Target, a DUF1801 domain-containing protein from Nocardioides: MARKFADVESYLASFPDDVRAVLEAVRRAVLRAVPDAEETIAYDMPTYRLDGTALVHFAGWTTFVSLYPMPVFEGALETELAAYRATRGTGRFPLDRPIPYDLIEQVVRAMAAARS

Starting antibody Fv: VH: EVKLHQSGAELVNPGASVKISCKAPGYDLAKNFLEWVKQRPGHGLEWIGEILPLSGFTNYNEKFKDKATFTADTSSNTAYMQLSSLTSDDSAVYYCAKDGFAYWGQGTTVTVSS VL: DIELTQSPSSMYASLGERVTITCKASQDIINLLNWFQQKPGKSPKTLIYHADELADGVPSRFSGSGSGQDYSLIISSLEFEDMGIYYCLQDLGEAQTFGGGTKLELK

The two are predicted to dock like this:
């Protein structure tokens, strides 16, 4: 099976400099949340696994960064996430505005905590 | 119950423009994405694009980026789609949908006279 | 864009019959697939989220299954009110795309 990208570094390198910087910051936010996750490429996008099971993916697009899955949460976290909720399980973070890296870290941390 | 209400049917001349409204009484339009969908008579559904009313962010299907323009007025809780330079191919029913397609408008029929 | 191919494009079925409608994606869409029903003269209605999650108020005779590129909508026992057109939708890509639809008619 031929993979388009060998690793996350090669994935990030495929983007223009300004988008790449954003994606690098998203990558750092994910890794702050789950420093022990296995980082790999699956489905042509950065993928983070805990104990062999995929936790989260992110992808860069022309106008936004997406996060998969973005489950529905409760309380203040969901109130803040609502602005970025596209379909029920998908987050979209527009590139024409500041990316909320701390919020992304919180989401990934909450997803990891729910796994335990 | 969340209810999306769309503006009424339009009969328009080729080359004209039309603006379709979508209202969300009892639901805060601004908080998440609103979707626009096209359905030609006897054909399937086609995603036109989406708007996030809070920020004004838009994401268009490439096929429609020169045809459709999305706006929203959060004070009136109304979203709009303008279709420009109308041709017979634009004759269709147009839907708005909200909250990941959980809620759909009733549809707006646009007929471009030949 | 990610293409979705529905099969069959149309079918006839009898009341009480088990009906299966399929949707094949041009790539793995990681269960980011939704199913919709459109009854004659009505707006579409969401049946299934995330390949297999039943939407509120949808009868339990509807179910979804599948993973990767291959997904199915199942009606365990067809009722008269189930006739209409069924669509799948993916939301992995930058552009969301619908399948071509499956028209379900009573025999």
């Amino acid at each position: 099976m031929a993979r388009k990208f060998a690793d996350v570094e090669s994935y990030l390198a495929s983007f223009p400099d300004d988008v790449r910087a954003v994606l690098e910051a998203v990558r750092r936010a994910v890794l702050r949340a789950v420093p022990d996750a296995e980082e790999t490429i699956a489905y042509d996008m950065p993928t983070y696994r805990l104990d062999g099971t995929a936790l989260v993916h992110f992808a860069g697009w022309t106008t936004f960064v997406s996060l998969y899955p973005m489950p529905v949460f409760e309380g203040a976290l969901e109130t803040e996430l609502a602005a970025y909720r596209a379909t029920r399980g998908t987050g979209r973070f527009p590139l024409d505005r500041p990316i909320p890296y701390d919020l992304i870290e919180q989401v990934v941390r909450a997803m990891a905590a729910a796994r335990s | 119950e969340v209810k999306l209400h769309q503006s009424g049917a339009e009969l328009v001349n080729p080359g004209a423009s039309v603006k379709i409204s979508c209202k969300a009484p009892g639901y805060d339009l601004a908080k998440n994405f609103l979707e626009w969908v096209k359905q030609r008579p006897g054909h399937g559904l086609e995603w036109i694009g989406e708007i996030l009313p809070l920020s004004g962010f838009t994401n268009y299907n490439e096929k429609f980026k020169d045809k459709a323009t999305f706006t929203a007025d959060t004070s009136s809780n109304t979203a709009y789609m303008q279709l420009s330079s109308l041709t017979s191919d634009d004759s269709a029913v147009y839907y708005c949908a909200k909250d990941g397609f959980a809620y759909w408008g009733q549809g707006t029929t646009v007929t471009v006279s030949s | 864009d990610i293409e979705l191919t529905q099969s069959p494009s149309s079918m006839y079925a009898s009341l009480g019959e088990r009906v299966t409608i399929t949707c094949k994606a041009s790539q793995d869409i990681i269960n980011l697939l939704n199913w919709f029903q459109q009854k004659p003269g009505k707006s579409p209605k969401t049946l299934i989220y995330h390949a297999d999650e039943l939407a509120d108020g949808v009868p339990s005779r509807f179910s979804g299954s599948g993973s990767g590129q291959d997904y199915s909508l199942i009606i365990s026992s067809l009722e008269f009110e189930d006739m209409g057109i069924y669509y799948c939708l993916q939301d992995l890509g930058e552009a969301q795309t619908f399948g071509g639809g499956t028209k379900l008619e009573l025999k």

Numbering is sequential along each chain. Binder residues carry VH or VL, and residues without that prefix are the target's.

The site centred on the target's stretch from Ala82 to Arg97, which runs from a helix through a loop into a strand and beyond. VH Phe33 lay against Tyr84, Arg85, Ala86 and Arg92, while VL Asp91 hydrogen-bonded to Thr87 and Thr90. VL also covered Tyr43, Met45, His57 and Tyr68 and reached the loop at Trp61. The structures and outcomes that follow were all computed, with no binding measurements behind them.

## Design 1: VH 50, 54 and 55

With VH Glu50Leu, Leu54Phe and Ser55Asn, the complex was predicted to form less readily than with the starting Fv. VH Leu50 gave up a salt bridge to Arg92, VH Phe54 lost a marginal contact with Ala83, and VH Asn55 rested on Arg97 as serine had. No single replacement could be blamed, and the start remained the parent sequence.

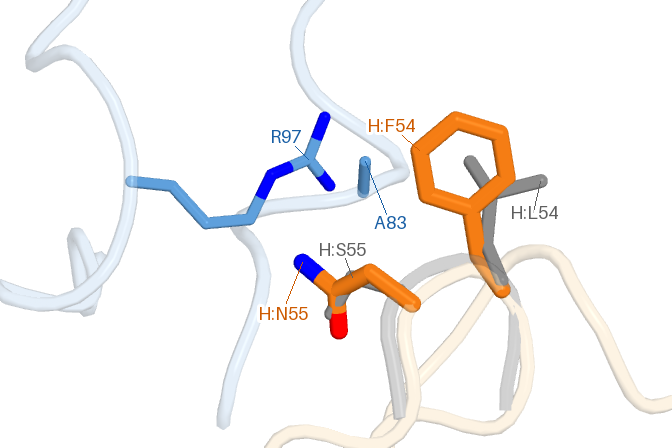
VH Ser55Asn and Leu54Phe near Ala83 and Arg97, with old side chains gray, new ones orange and target residues blue. Only one of the repeated predictions is pictured each time, with dashes for its possible hydrogen bonds; the description keeps to bonds found in a majority of the models.

## Design 2: VH 33, VL 30 and 92

With VH Phe33Tyr, VL Ile30Arg and VL Leu92Met, predicted affinity sank below that of the parent sequence. The tyrosine kept the ring's contacts and added a hydrogen bond to the Arg92 backbone. VL Arg30 hydrogen-bonded to His57 but left Tyr68, and neither new VL residue packed against Met45. Poorer cover of this nonpolar patch may have outweighed the new bonds.

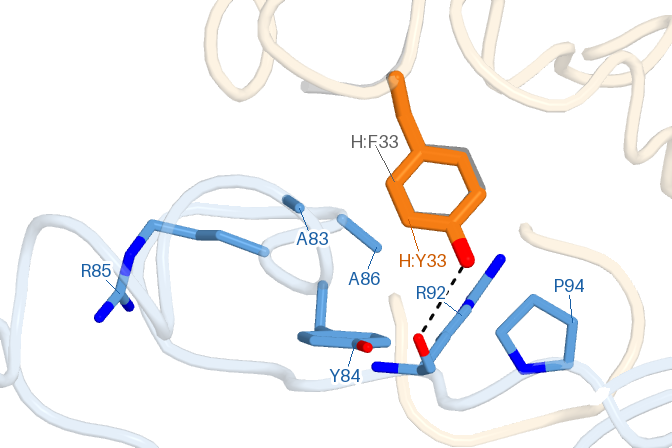
VH Phe33Tyr beside Tyr84, Arg85, Ala86 and Arg92.

## Design 3: VH 57

VH Phe57Tyr made the modelled grip tighter than before. The ring still lay on Thr63 and Pro94, but now also reached Asp96 and hydrogen-bonded to Thr63. A hydroxyl probably suited this polar edge, even though VL Glu94 lost its bonds to Thr63 and VH Lys31 its backbone bond to Ala83. This design became the parent sequence.

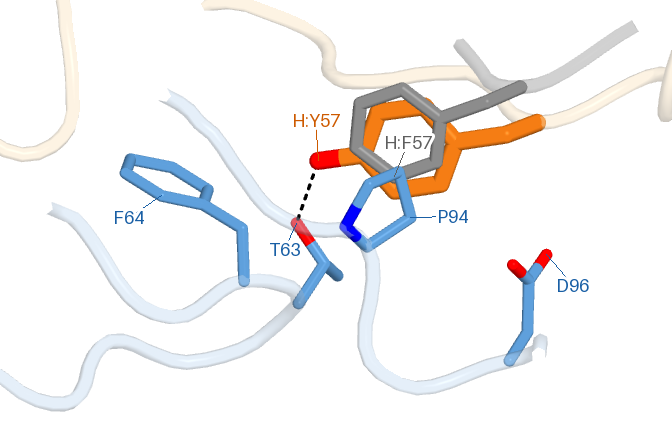
VH Phe57Tyr with Thr63, Pro94 and Asp96.

## Design 4: VH 52, VL 28, 32 and 93

According to the prediction, VH Leu52Asn with VL Asp28Glu, Leu32Gly and Gly93Pro made the binder far worse at holding the target. No reliable pose emerged, so the new contacts were unknown. Glycine removed a side chain that had rested on Tyr68 and Gly89, and proline may have strained the VL loop beside Trp61, Phe64 and Arg92.

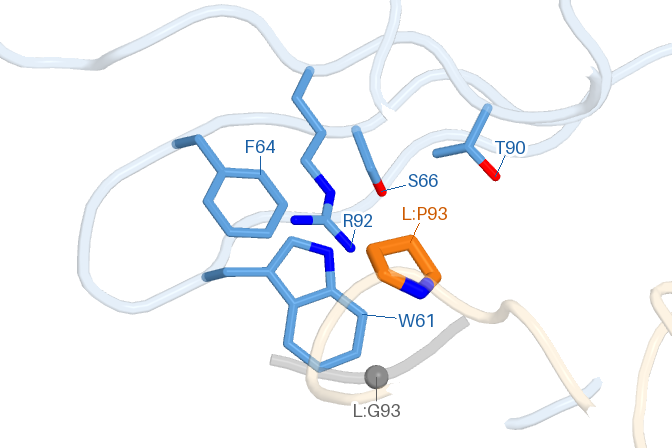
VL Gly93Pro near Trp61, Phe64 and Arg92.

## Design 5: VH 33, 50 and 57, VL 91

VH Phe33Thr, Glu50Asp and Tyr57Met with VL Asp91Pro were a large predicted loss for binding. The Fv could not be placed with confidence. Two rings that had covered Tyr84, Pro94 and Thr63 disappeared together with the carboxylate that held Thr87 and Thr90, probably too much to lose at once.

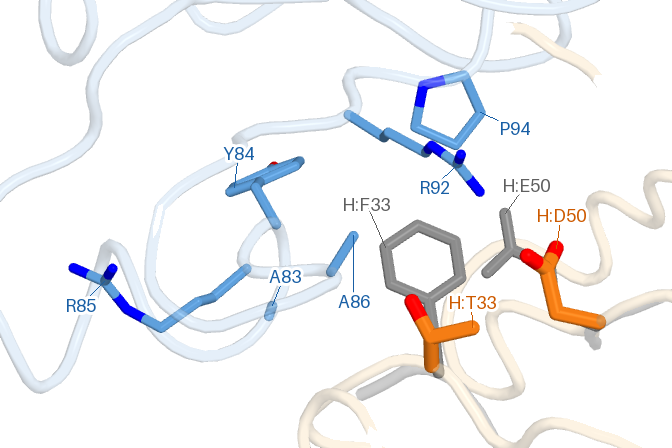
VH Phe33Thr and Glu50Asp laid onto the earlier pose, near Tyr84, Arg92 and Pro94.

## Design 6: VH 100, VL 28 and 91

Carrying VH Gly100Lys, VL Asp28Phe and VL Asp91Phe, the modelled binder engaged the target far less strongly than the parent sequence did, and its position was uncertain. VH Gly100 had made a backbone hydrogen bond with Ala86, next to the threonines held by VL Asp91. Bulky side chains may not have fitted so close to that loop.

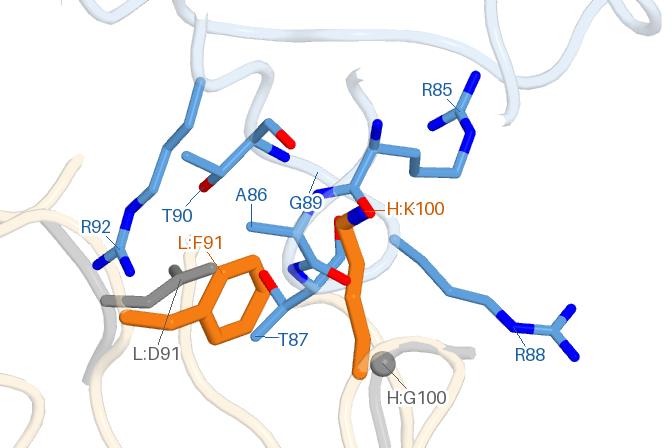
VL Asp91Phe and VH Gly100Lys laid onto the earlier pose, along the target loop from Arg85 to Thr90.

## Design 7: VL 92

With VL Leu92Phe alone, the complex was expected to form less readily. The ring kept leucine's contacts with Met45 and Tyr68 and added Trp61. Elsewhere, contacts with Arg88, Gly89 and Arg97 appeared, while VH Gly100 lost Ala86 and VL Ile30 lost His57. This mixed exchange did not clearly explain the decline.

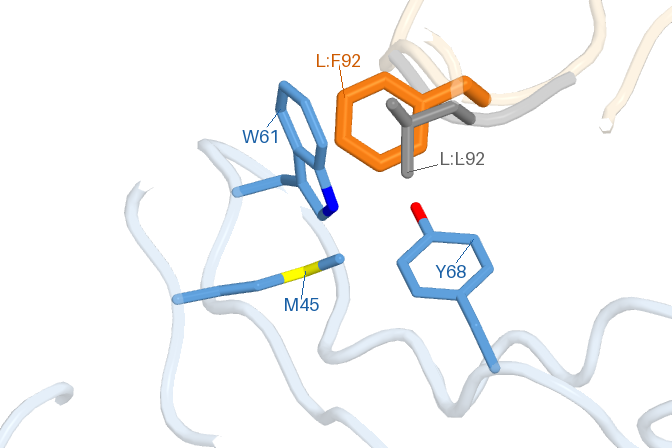
VL Leu92Phe among Met45, Trp61 and Tyr68.

## Design 8: VH 33, VL 28 and 30

With VH Phe33Ile, VL Asp28Phe and VL Ile30Lys, computed affinity fell far below that of the parent sequence. There was no trustworthy complex to inspect. Isoleucine may have been a poor substitute for a flat ring against Tyr84, Arg92 and Pro94, and lysine brought charge to where VL Ile30 had met Tyr43, His57 and Tyr68.

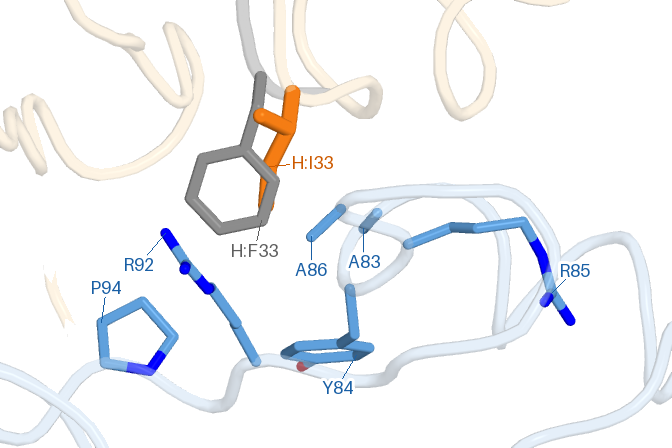
VH Phe33Ile beside Tyr84, Arg92 and Pro94.

## Design 9: VL 92

VL Leu92Pro left the predicted grip far looser, with no dependable pose. Leucine had packed against Met45 and Tyr68 while its backbone hydrogen-bonded to Tyr68. Proline has a shorter reach, lacks an amide hydrogen and restricts the backbone, so it plausibly disturbed both the packing and the bond.

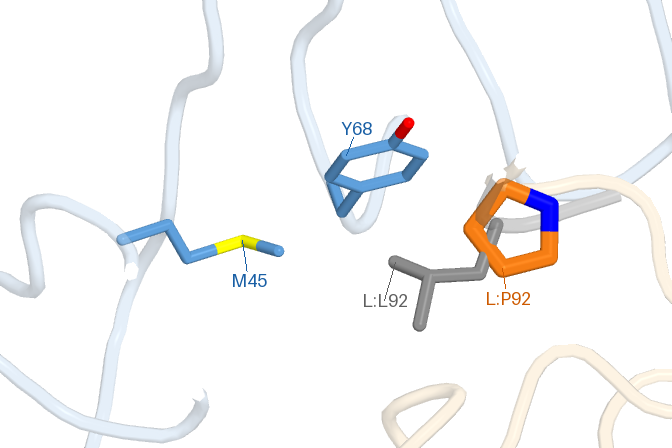
VL Leu92Pro with Met45 and Tyr68.

## Design 10: VH 55, VL 32 and 92

According to the prediction, VH Ser55Gly, VL Leu32Gln and VL Leu92Phe made the binder better at holding the target. VL Gln32 stayed on Tyr68 and gained a hydrogen bond to Thr90, and VL Phe92 again reached Trp61. VH Gly55 largely released Arg97, which bonded to the VH Leu54 backbone instead. VH Asn32 gained a bond to Ala82, while VH Gly100 lost its bond to Ala86.

Since VL Leu92Phe alone had been unfavorable, the gain presumably needed one or both companions. All three were carried into the new parent sequence.

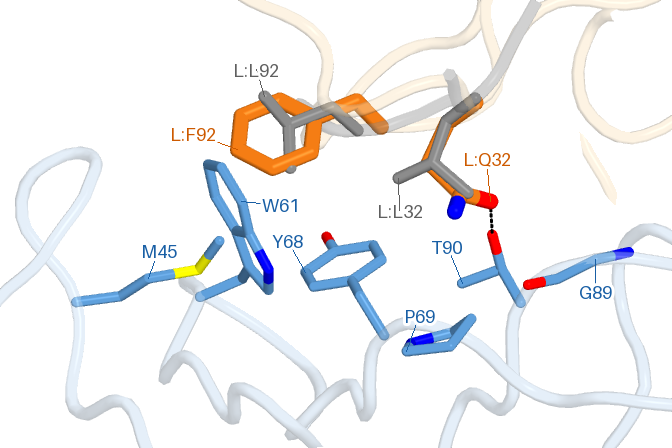
VL Leu92Phe and Leu32Gln with Met45, Trp61, Tyr68 and Thr90.

## Design 11: VH 33, 52 and 57

VH Phe33Arg, Leu52Ile and Tyr57Arg were a heavy loss for predicted binding. VH Arg33 traded broad ring packing for hydrogen bonds to the Arg85 and Arg92 backbones, and VH 52 remained peripheral. VH Arg57 abandoned Thr63, Pro94 and Asp96 and sat close to Arg97. Lost packing and repulsion from an arginine-rich surface probably both contributed.

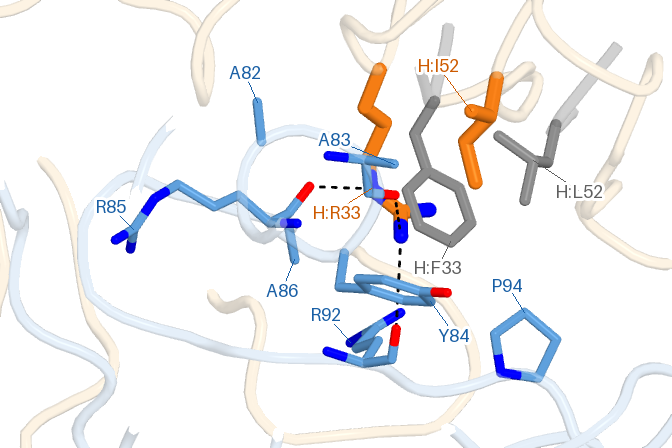
VH Phe33Arg and Leu52Ile near Ala83, Tyr84, Arg85 and Arg92.

## Design 12: VL 49

The VL Tyr49Asn variant was predicted to engage the target about as strongly as the parent sequence did. Either side chain at this framework position packed against Arg88, suggesting that the ring was dispensable. The parent sequence was kept.

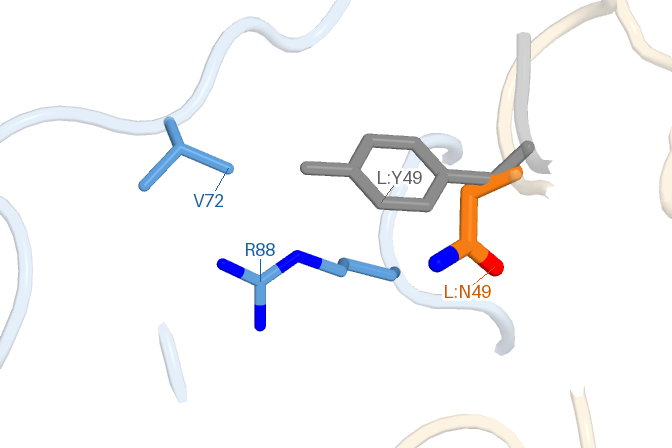
VL Tyr49Asn with Val72 and Arg88.

## Design 13: VL 31

With VL Asn31Arg, the complex was expected to form about as readily as before. Neither residue made a lasting contact with the target, which probably explained the indifference. The replacement was not retained.

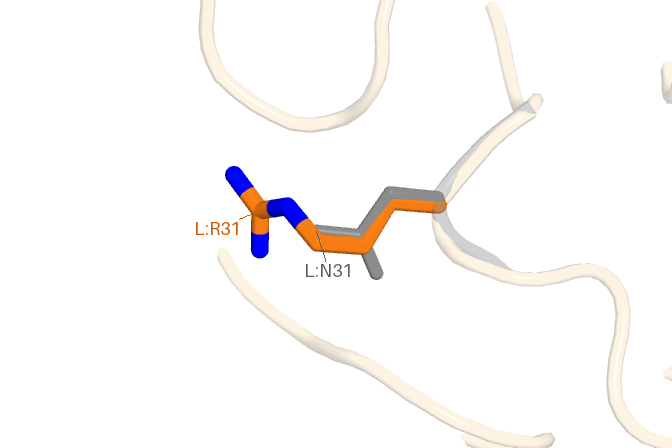
VL Asn31Arg, with no target residue near enough to draw.

## Design 14: VH 34, 50 and 101, VL 49

With VH Leu34Met, Glu50Val and Phe101Tyr plus VL Tyr49Asn, predicted affinity rose far above that of the parent sequence. VH Tyr101 packed against Thr87, which phenylalanine had only grazed. Around it, VH Gly100 regained Ala86, VL Gln32 bonded to the Gly89 backbone and VL Asn34 met Thr87, although VH Phe33 left Ala86. VH 34 had no steady target contact before or after, VL Asn49 stayed on Arg88, and VH Val50 surrendered the Arg92 salt bridge.

That bridge was evidently not essential here. A closer fit around the Thr87 loop seemed the likeliest explanation, though no one replacement could take the credit. All four entered the parent sequence.

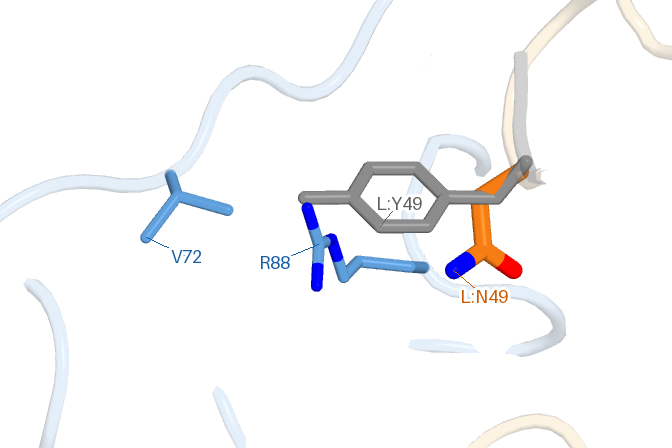
VL Tyr49Asn beside Val72 and Arg88.

## Design 15: VH 56 and 99, VL 54 and 91

VH Gly56Tyr and Asp99Gly with VL Leu54Gln and Asp91Asn made the computed grip far looser. The first three positions had only brushed the target. VL Asn91 gained a hydrogen bond to Arg92 but lost aspartate's bonds to Thr87 and Thr90. The VH bonds to Ala82 and Ala86 also went, as did VH Phe33's packing on Arg92. Exchanging an acceptor oxygen for a donor group may have unravelled the loop contacts, but that replacement was never tested alone.

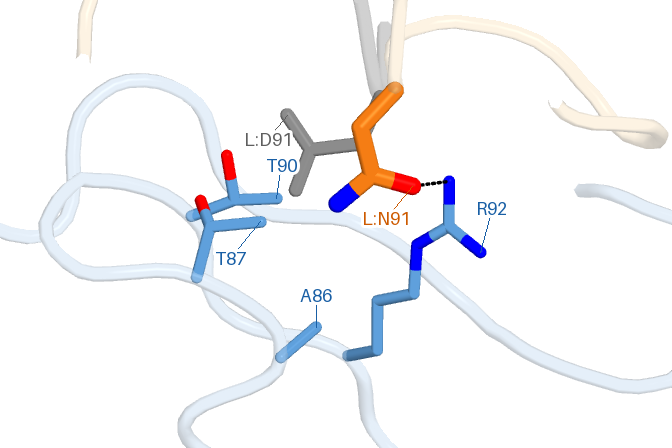
VL Asp91Asn with Ala86, Thr87, Thr90 and Arg92.

## What the target wanted

Design 14 was the best overall, with a confidently modelled interface and far better predicted binding than the start. It carried VH Leu34Met, Glu50Val, Ser55Gly, Phe57Tyr and Phe101Tyr, and VL Leu32Gln, Tyr49Asn and Leu92Phe.

Final sequence: VH: EVKLHQSGAELVNPGASVKISCKAPGYDLAKNFMEWVKQRPGHGLEWIGVILPLGGYTNYNEKFKDKATFTADTSSNTAYMQLSSLTSDDSAVYYCAKDGYAYWGQGTTVTVSS VL: DIELTQSPSSMYASLGERVTITCKASQDIINQLNWFQQKPGKSPKTLINHADELADGVPSRFSGSGSGQDYSLIISSLEFEDMGIYYCLQDFGEAQTFGGGTKLELK

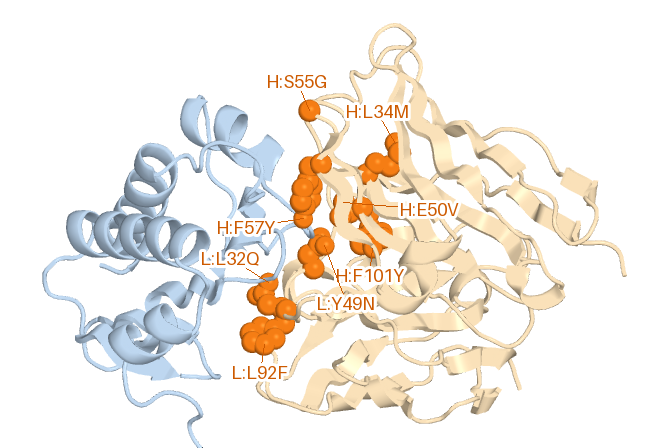
The final complex, with the target pale blue, the binder pale orange and side chains that differ from the start as orange spheres.

The predictions favored a close, hydrogen-bonded fit around Ala86 to Thr90, built from aspartate at VL 91, glutamine at VL 32, glycine at VH 100 and tyrosine at VH 101. On one flank they favored aromatic rings: phenylalanine at VH 33 against Tyr84 and Arg92, and tyrosine at VH 57 against Thr63 and Pro94, the only gain traced to a single replacement. On the other, nonpolar side chains at VL 30 and 92 covered Tyr43, Met45 and Tyr68, although phenylalanine at VL 92 succeeded only in combination. VL 31 and 49 tolerated the replacements tried, and the VH 50 salt bridge could be spared.

The predictions clearly disfavored proline at VL 92. On the weaker evidence of combined replacements, they also argued against removing the VH rings, replacing VL Asp91, crowding the Thr87 loop, or putting positive charge at VH 33, VH 57 or VL 30.